# Binder mutations against a Knr4/Smi1-like domain-containing protein from Corynebacterium, step by step

Target sequence: MALPFSPDVLRQVARLGGTWREVPTDASPLARVEALSFPKRLVSAEEVPYLHPAEVGLPDVEAFIALDAPLPDVPVALPCGVRWCGHEWQAGDITYPWDEGRGRDLPLVDLTADDAAVEELEKFRQLVGDPRASRAVLLTYSDGYPNYLFINADDPHPGDPAVWSTDHEGFFREMEATAPSLSDWLGRQLTDEELYPLLRD

Starting minibinder, 80 residues: MKKGETVSLKQFKRWHEVPMYLKQRLSELPEKLQGQIHDIVHDKAVNGIPLTEEDKEKIRELAKDVPENQDIIEEVIRKY

Every structure and every outcome below is a computed prediction, and no experiment stands behind any of them.

## Step 1: Val7Lys and Ser8Thr

Both mutations sit in the binder's N-terminal loop, and together they are predicted to be strongly damaging to the parent sequence, here the starting design. In the parent, Val7 rests against target Val109 and its backbone hydrogen-bonds with Leu108 and Asp110. Ser8 touches Ala113 and hydrogen-bonds to Asp114. With the pair in place, the model no longer finds a reliable pose. A likely reason is that lysine puts a long, charged chain where a compact greasy one sat. The parent is unchanged.

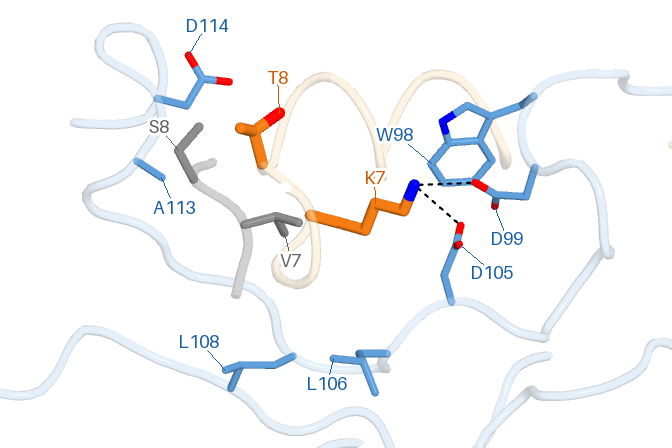
Binder Val7Lys and Ser8Thr with target Trp98, Asp99, Asp105, Leu106, Leu108, Ala113 and Asp114; old side chains are gray, new ones orange and target residues blue. Dashes in these pictures mark polar contacts in a single prediction; the description keeps to bonds found in a majority of the models.

## Step 2: Ser8Glu and His38Trp

Predicted affinity falls sharply with this pair, so neither mutation is kept. Ser8 is the loop residue that hydrogen-bonds to target Asp114, while His38, on the second helix, lies against Trp98 and hydrogen-bonds to Asp99. The variant has no dependable pose. Glutamate probably suffers from repulsion beside Asp114, and tryptophan may also contribute; the step can't separate them.

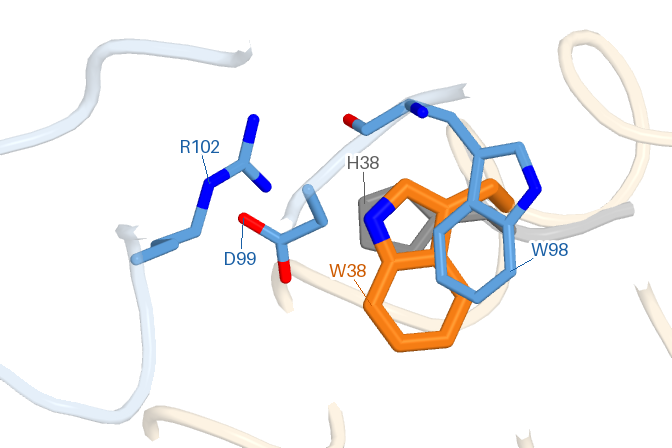
Binder His38Trp, with the variant laid onto the earlier design's pose, near target Trp98, Asp99 and Arg102.

## Step 3: Leu9Phe, Lys10Met, Phe12Asn and Leu26His

This set is predicted to be severely damaging, and the parent stays as it was. On the first helix, Leu9 nestles among target Leu111, Ala117, Glu120 and Phe172. Phe12 fills a greasy pocket formed by Val109, Leu138, Tyr148, Phe171 and Phe172. Lys10 only grazes Asp114, and Leu26, in a loop, has no steady contact. The binding pose becomes unreliable, perhaps because polar asparagine is a poor match for that pocket.

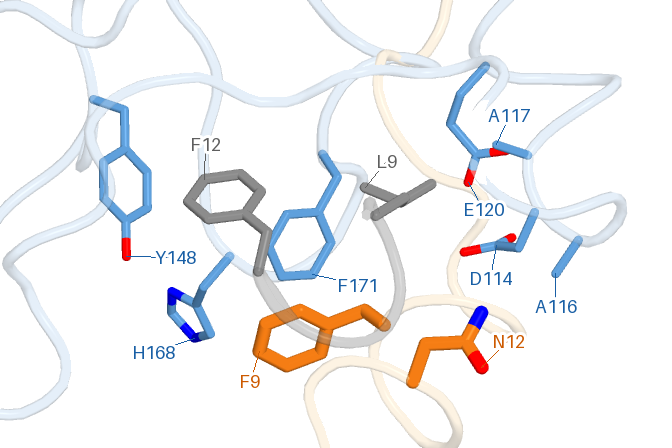
Binder Leu9Phe and Phe12Asn, with the variant laid onto the earlier design's pose, near target Asp114, Ala116, Ala117, Glu120, Tyr148, His168 and Phe171.

## Step 4: Leu26Glu and Gly35Tyr

The pair is predicted to be damaging, though less drastically than the sets above, and it is dropped. Leu26 again starts without a steady target contact. Gly35, on the second helix, just brushes target Trp98. The variant's pose can't be trusted, so its new contacts can't be read. One plausible cause is size: tyrosine is far bulkier than glycine, and Trp98 is close by.

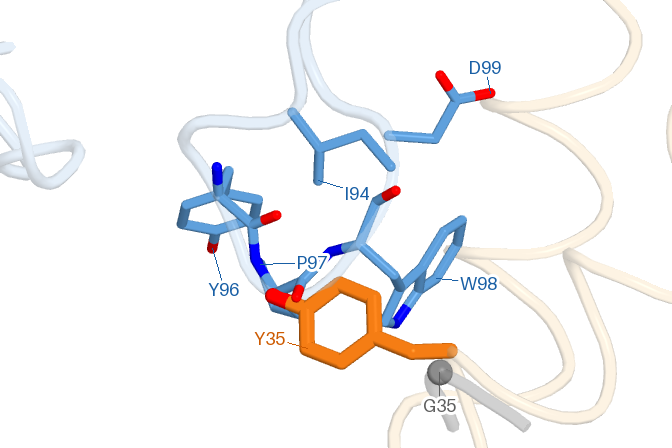
Binder Gly35Tyr, with the variant laid onto the earlier design's pose, near target Ile94, Tyr96, Pro97, Trp98 and Asp99.

## Step 5: Met1Leu, Ser8Asn, Lys23Val and His42Tyr

Taken together, these four are predicted to be neutral, and the parent is retained. Leu1 now rests on target Pro107. Asn8 swaps serine's hydrogen bond to Asp114 for one to the backbone of Ala113. Val23, on the first helix, still covers Tyr96 and Trp98 as lysine did, and Tyr42 gains contact with Arg104. Asparagine, polar and uncharged like serine, plausibly suits this spot, but any gains and losses here are pooled.

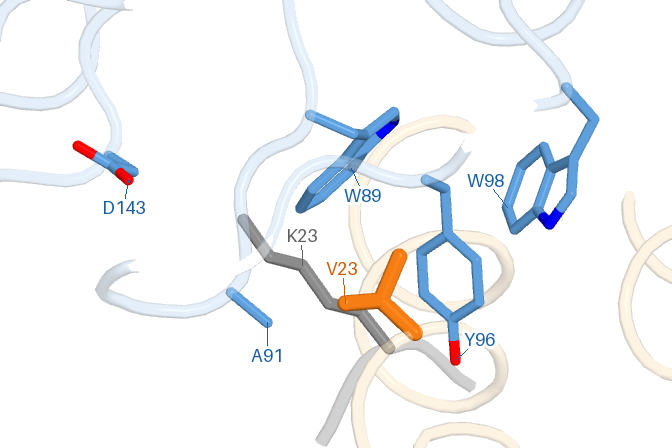
Binder Lys23Val with target Trp89, Ala91, Tyr96, Trp98 and Asp143.

## Step 6: Glu5Lys

This single loop mutation is predicted to be advantageous, and Lys5 is carried forward into the new parent sequence. Glu5 had only glancing contact with target Leu30, Pro107 and Leu108. Lys5 shows a backbone-to-backbone hydrogen bond with Leu108, which doesn't depend directly on the side chain. The contacts therefore explain the gain only in part; a positive charge may simply be more welcome than a negative one near acidic Glu34.

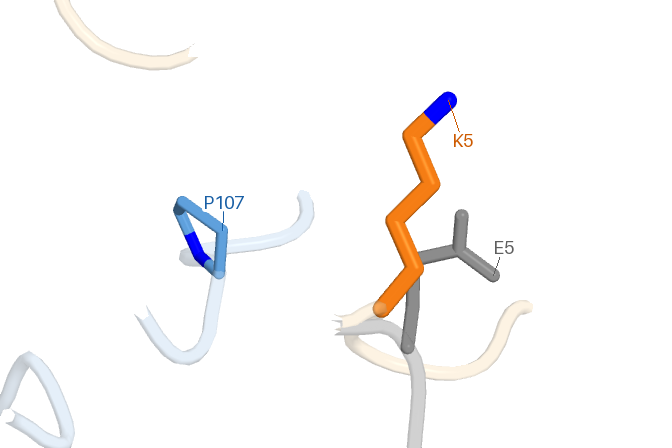
Binder Glu5Lys with target Pro107.

## Step 7: Lys13Asn and His42Phe

Predicted affinity drops steeply, and both mutations are discarded. Lys13, on the first helix, lies along target Phe171 in the parent, while His42, on the second, has no steady contact. The variant loses its trustworthy pose. Replacing lysine removes a positive charge near Glu120, which may matter, but this pair alone can't show which mutation is responsible.

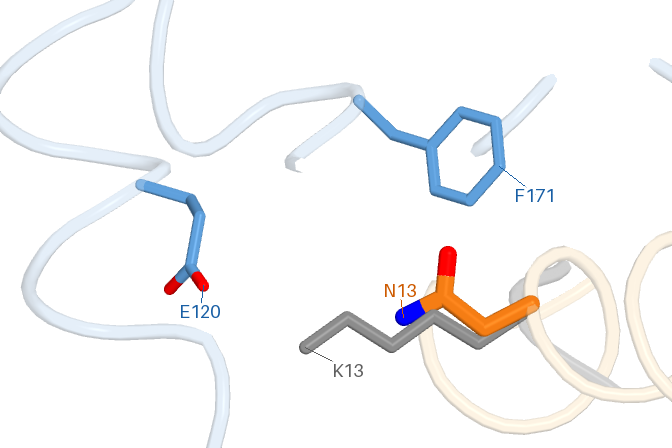
Binder Lys13Asn with target Glu120 and Phe171.

## Step 8: Lys13Asn

On its own, this mutation is also predicted to be strongly damaging, so Lys13 stays. The contacts don't make the reason obvious: Asn13 still touches target Phe171, and binder His16 even gains contact with that residue. The lost positive charge near Glu120 remains a reasonable inference, since the starting design pairs Lys13 with Glu120 in a salt bridge.

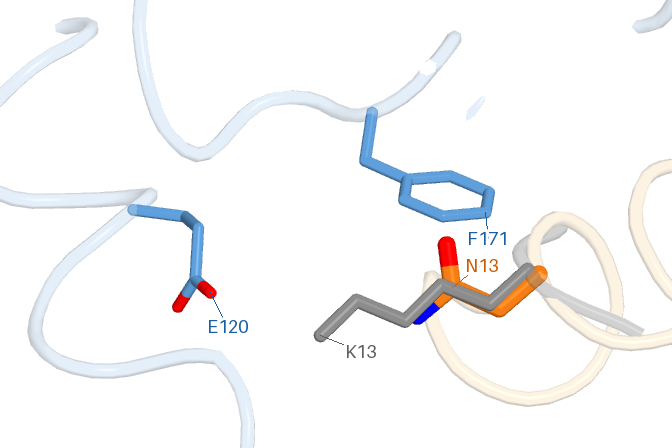
Binder Lys13Asn with target Glu120 and Phe171.

## Step 9: Lys23Met

Here too the single mutation is predicted to be highly damaging, and the parent keeps Lys23. That lysine spreads over target Tyr96 and Trp98 from the first helix. With methionine the pose is no longer reliable. Methionine can cover aromatic rings but carries no charge, so lost charge is a possible cause, not an established one.

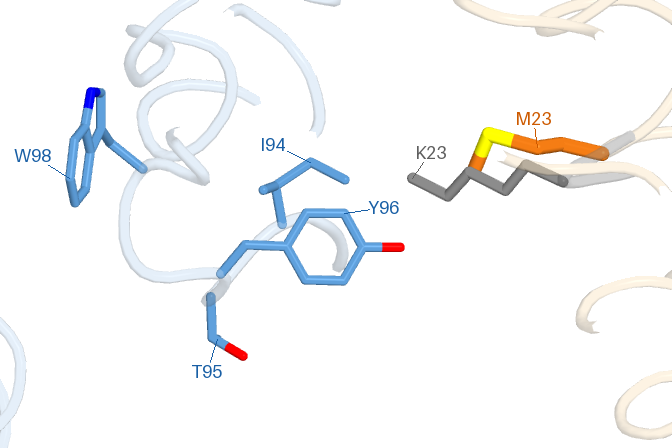
Binder Lys23Met with target Ile94, Thr95, Tyr96 and Trp98.

## Step 10: Lys23Met and Glu31Leu

With Glu31Leu added, the result is still predicted to be damaging, though by a smaller margin, and the parent stands. Met23 shifts to target Trp89, giving up Tyr96 and Trp98. Leu31, on the second helix, loses the contact that Glu31 made with Pro97. The lost contacts fit the fall, but they don't divide the blame.

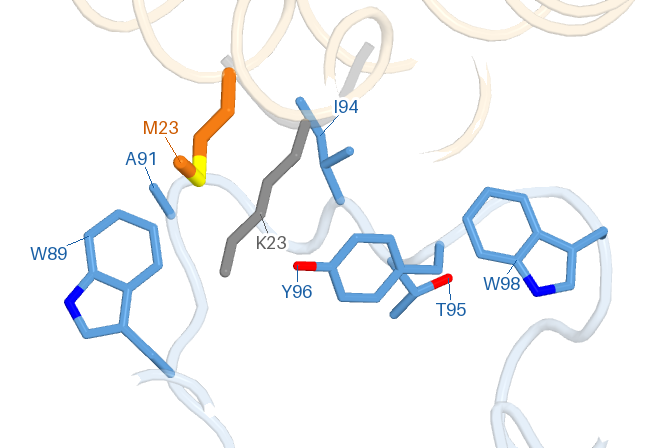
Binder Lys23Met with target Trp89, Ala91, Ile94, Thr95, Tyr96 and Trp98.

## Step 11: Lys10Ser, Ser27Pro, Glu31Leu and His42Phe

The group is predicted to be advantageous, and all four mutations join the parent sequence. Ser10 keeps the backbone hydrogen bond to target Asp114 and adds one from its side chain. Leu31 only skims Pro97 and Trp98, while positions 27 and 42 touch nothing steadily before or after. Serine's small hydroxyl suits an acidic partner, which may help, but no variant isolates it from the other three.

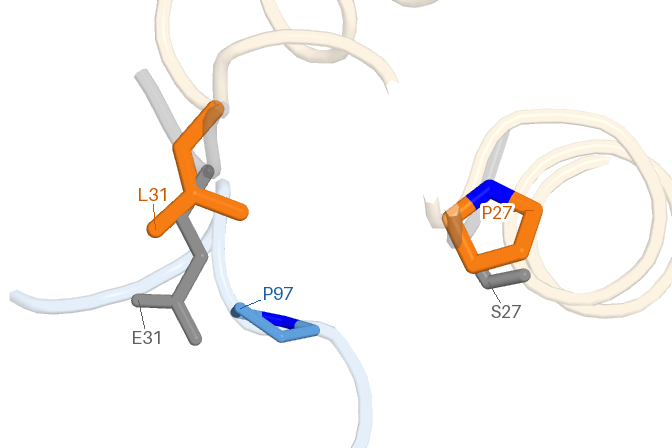
Binder Glu31Leu and Ser27Pro with target Pro97.

## Step 12: Phe12Tyr, Lys13Arg, His16Asp and Leu31Ile

Predicted affinity collapses with this set, and none of it is kept. Phe12 sits among target Pro107, Val109, Leu138, Tyr148, Phe171 and Phe172; His16 touches Tyr141 and His168 and hydrogen-bonds to Tyr148. No firm pose survives. Tyrosine's added hydroxyl may be unwelcome in the greasy pocket, though three other changes accompany it.

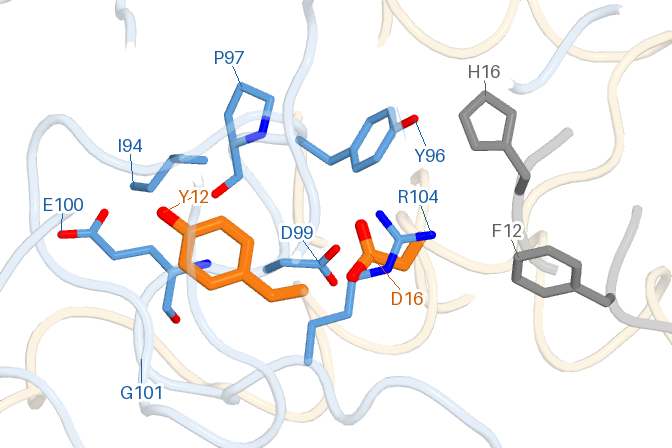
Binder Phe12Tyr and His16Asp, with the variant laid onto the earlier design's pose, near target Ile94, Tyr96, Pro97, Asp99, Glu100, Gly101 and Arg104.

## Step 13: Pro19His and Phe42His

This pair is predicted to be damaging, so Pro19 and Phe42 remain. His19, on the first helix, gains target Tyr141, whereas proline only grazed Trp98 and Arg104. Elsewhere, binder Lys3 loses Glu34, His16 loses Tyr141 and Lys23 loses Tyr96. One new contact probably doesn't repay three lost ones. Position 42 has no steady contact either way.

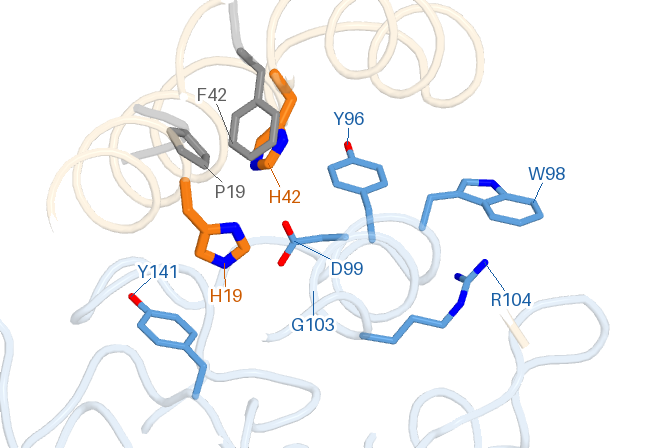
Binder Pro19His and Phe42His with target Tyr96, Trp98, Asp99, Gly103, Arg104 and Tyr141.

## Step 14: Lys23Met

In the current parent, this mutation is predicted to be tolerated, with essentially no change, and Lys23 is kept. Met23 holds the same target residues as lysine, Tyr96 and Trp98. That fits the neutral result: both side chains are long enough to cover the rings. The contrast with step 9 suggests that the effect depends on the surrounding sequence.

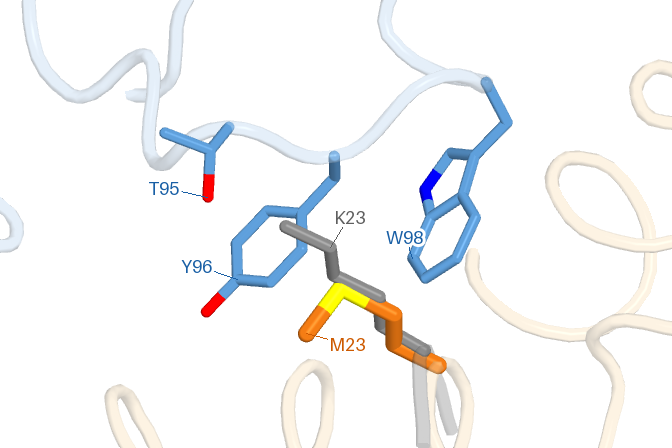
Binder Lys23Met with target Thr95, Tyr96 and Trp98.

## Step 15: Phe12Lys and Leu22His

These two first-helix mutations are predicted to be strongly damaging, and the parent is left alone. Phe12 occupies the greasy pocket around target Val109, Leu138 and Tyr148; Leu22 merely brushes Trp98. The variant has no credible pose. A charged lysine in a hydrophobic, aromatic pocket is the likelier problem, though the histidine isn't cleared.

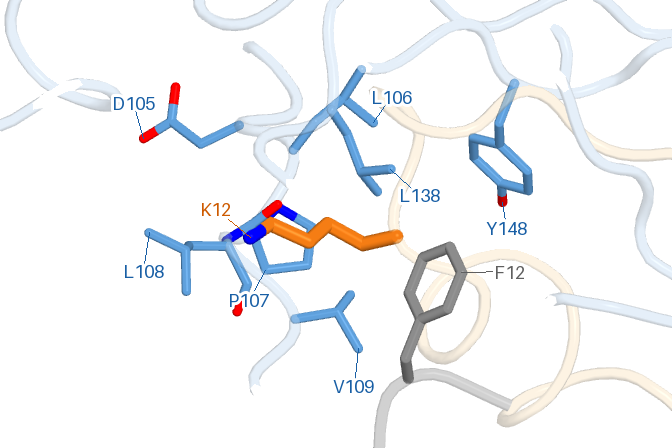
Binder Phe12Lys, with the variant laid onto the earlier design's pose, near target Asp105, Leu106, Pro107, Leu108, Val109, Leu138 and Tyr148.

## Step 16: Lys3Val and Asn69Gln

Predicted affinity rises with this pair, and both mutations enter the parent sequence. Lys3, in the loop, had touched target Glu34 and Asp105; Val3 touches nothing steadily. Meanwhile binder Lys5 gains Leu30 and a salt bridge with Glu34. Perhaps removing one lysine lets the other pair with that glutamate. Position 69 makes no steady contact before or after, so its share is unknown.

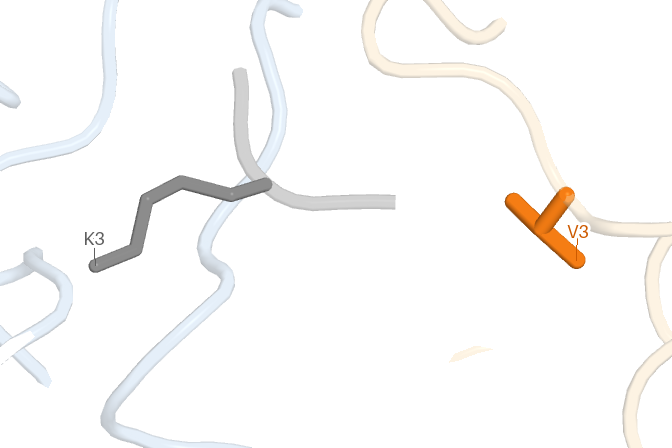
Binder Lys3Val, with the old binder laid onto the new pose and no target residue close enough to be drawn.

## Step 17: Lys5His, Phe12Tyr, Leu22Ile and Leu31Tyr

The combination is predicted to be very damaging, and the parent keeps all four original residues. At stake are Lys5's salt bridge with target Glu34 and Phe12's place in the greasy pocket; Leu22 and Leu31 make only light contacts. The pose is lost. Histidine is a weaker positive charge than lysine, which may contribute, but the set can't be untangled.

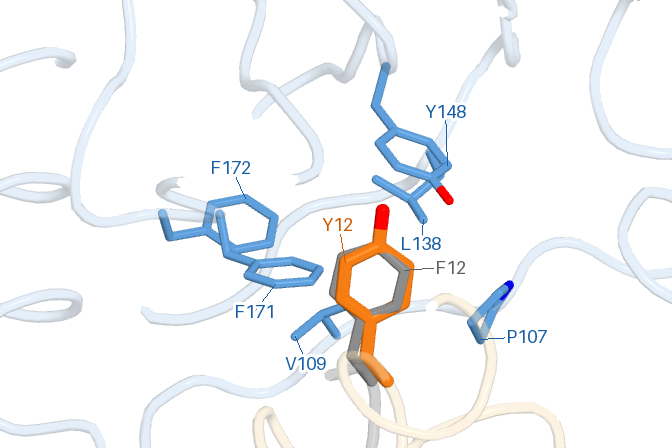
Binder Phe12Tyr with target Pro107, Val109, Leu138, Tyr148, Phe171 and Phe172.

## Step 18: Phe12Leu and Gln34Phe

This pair is predicted to be damaging, and it is rejected. Leu12 keeps target Val109, Tyr148, Phe171 and Phe172 but loses Pro107 and Leu138, as might be expected of a smaller side chain. Phe34, on the second helix, gives up glutamine's hydrogen bond to Trp98, and binder Lys23 loses its salt bridge with Asp99. Either mutation could be responsible.

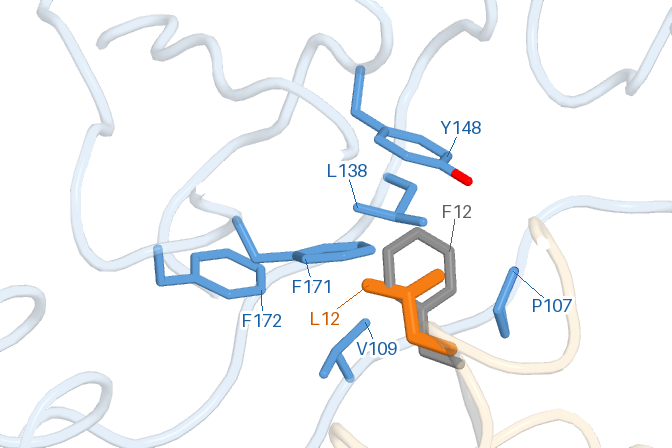
Binder Phe12Leu with target Pro107, Val109, Leu138, Tyr148, Phe171 and Phe172.

## The best design overall

The best design is the parent from step 16, predicted to be far better than the start. It carries Lys3Val, Glu5Lys, Lys10Ser, Ser27Pro, Glu31Leu, His42Phe and Asn69Gln.

Final sequence: MKVGKTVSLSQFKRWHEVPMYLKQRLPELPLKLQGQIHDIVFDKAVNGIPLTEEDKEKIRELAKDVPEQQDIIEEVIRKY

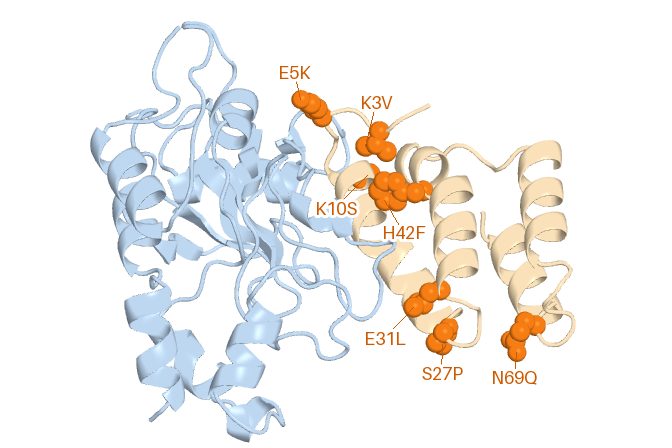
The whole final complex, with the target pale blue, the binder pale orange and the side chains that differ from the start shown as orange spheres.

## What this target wants from a binder

The predictions favor a greasy center with polar and charged contacts around it. Position 12 is best left as phenylalanine, filling the pocket of target Pro107, Val109, Leu138, Tyr148, Phe171 and Phe172. Asparagine, tyrosine, lysine and leucine all accompany losses there, though always alongside other mutations. Leu9 supports the same greasy surface.

In the loop, position 5 favors lysine over glutamate, the clearest single gain, and Lys5 ends up paired with Glu34. Val7 offers a compact side chain and backbone hydrogen bonds. Near Asp114, small uncharged polar residues look suitable at positions 8 and 10, while glutamate at 8 looks risky.

On the first helix, Lys13 should stay: asparagine is damaging even alone. His16 is worth keeping for its hydrogen bond to Tyr148. Position 23 needs reach over Tyr96 and Trp98, but the verdict on methionine changes with the parent. On the second helix, Gln34 and His38 serve Trp98, and bulk at Gly35 is suspect.

Avoid polar or charged groups in the greasy pocket and extra negative charge beside Asp114. Positions 27, 42 and 69 lack steady contacts, so their part in the gains remains unresolved.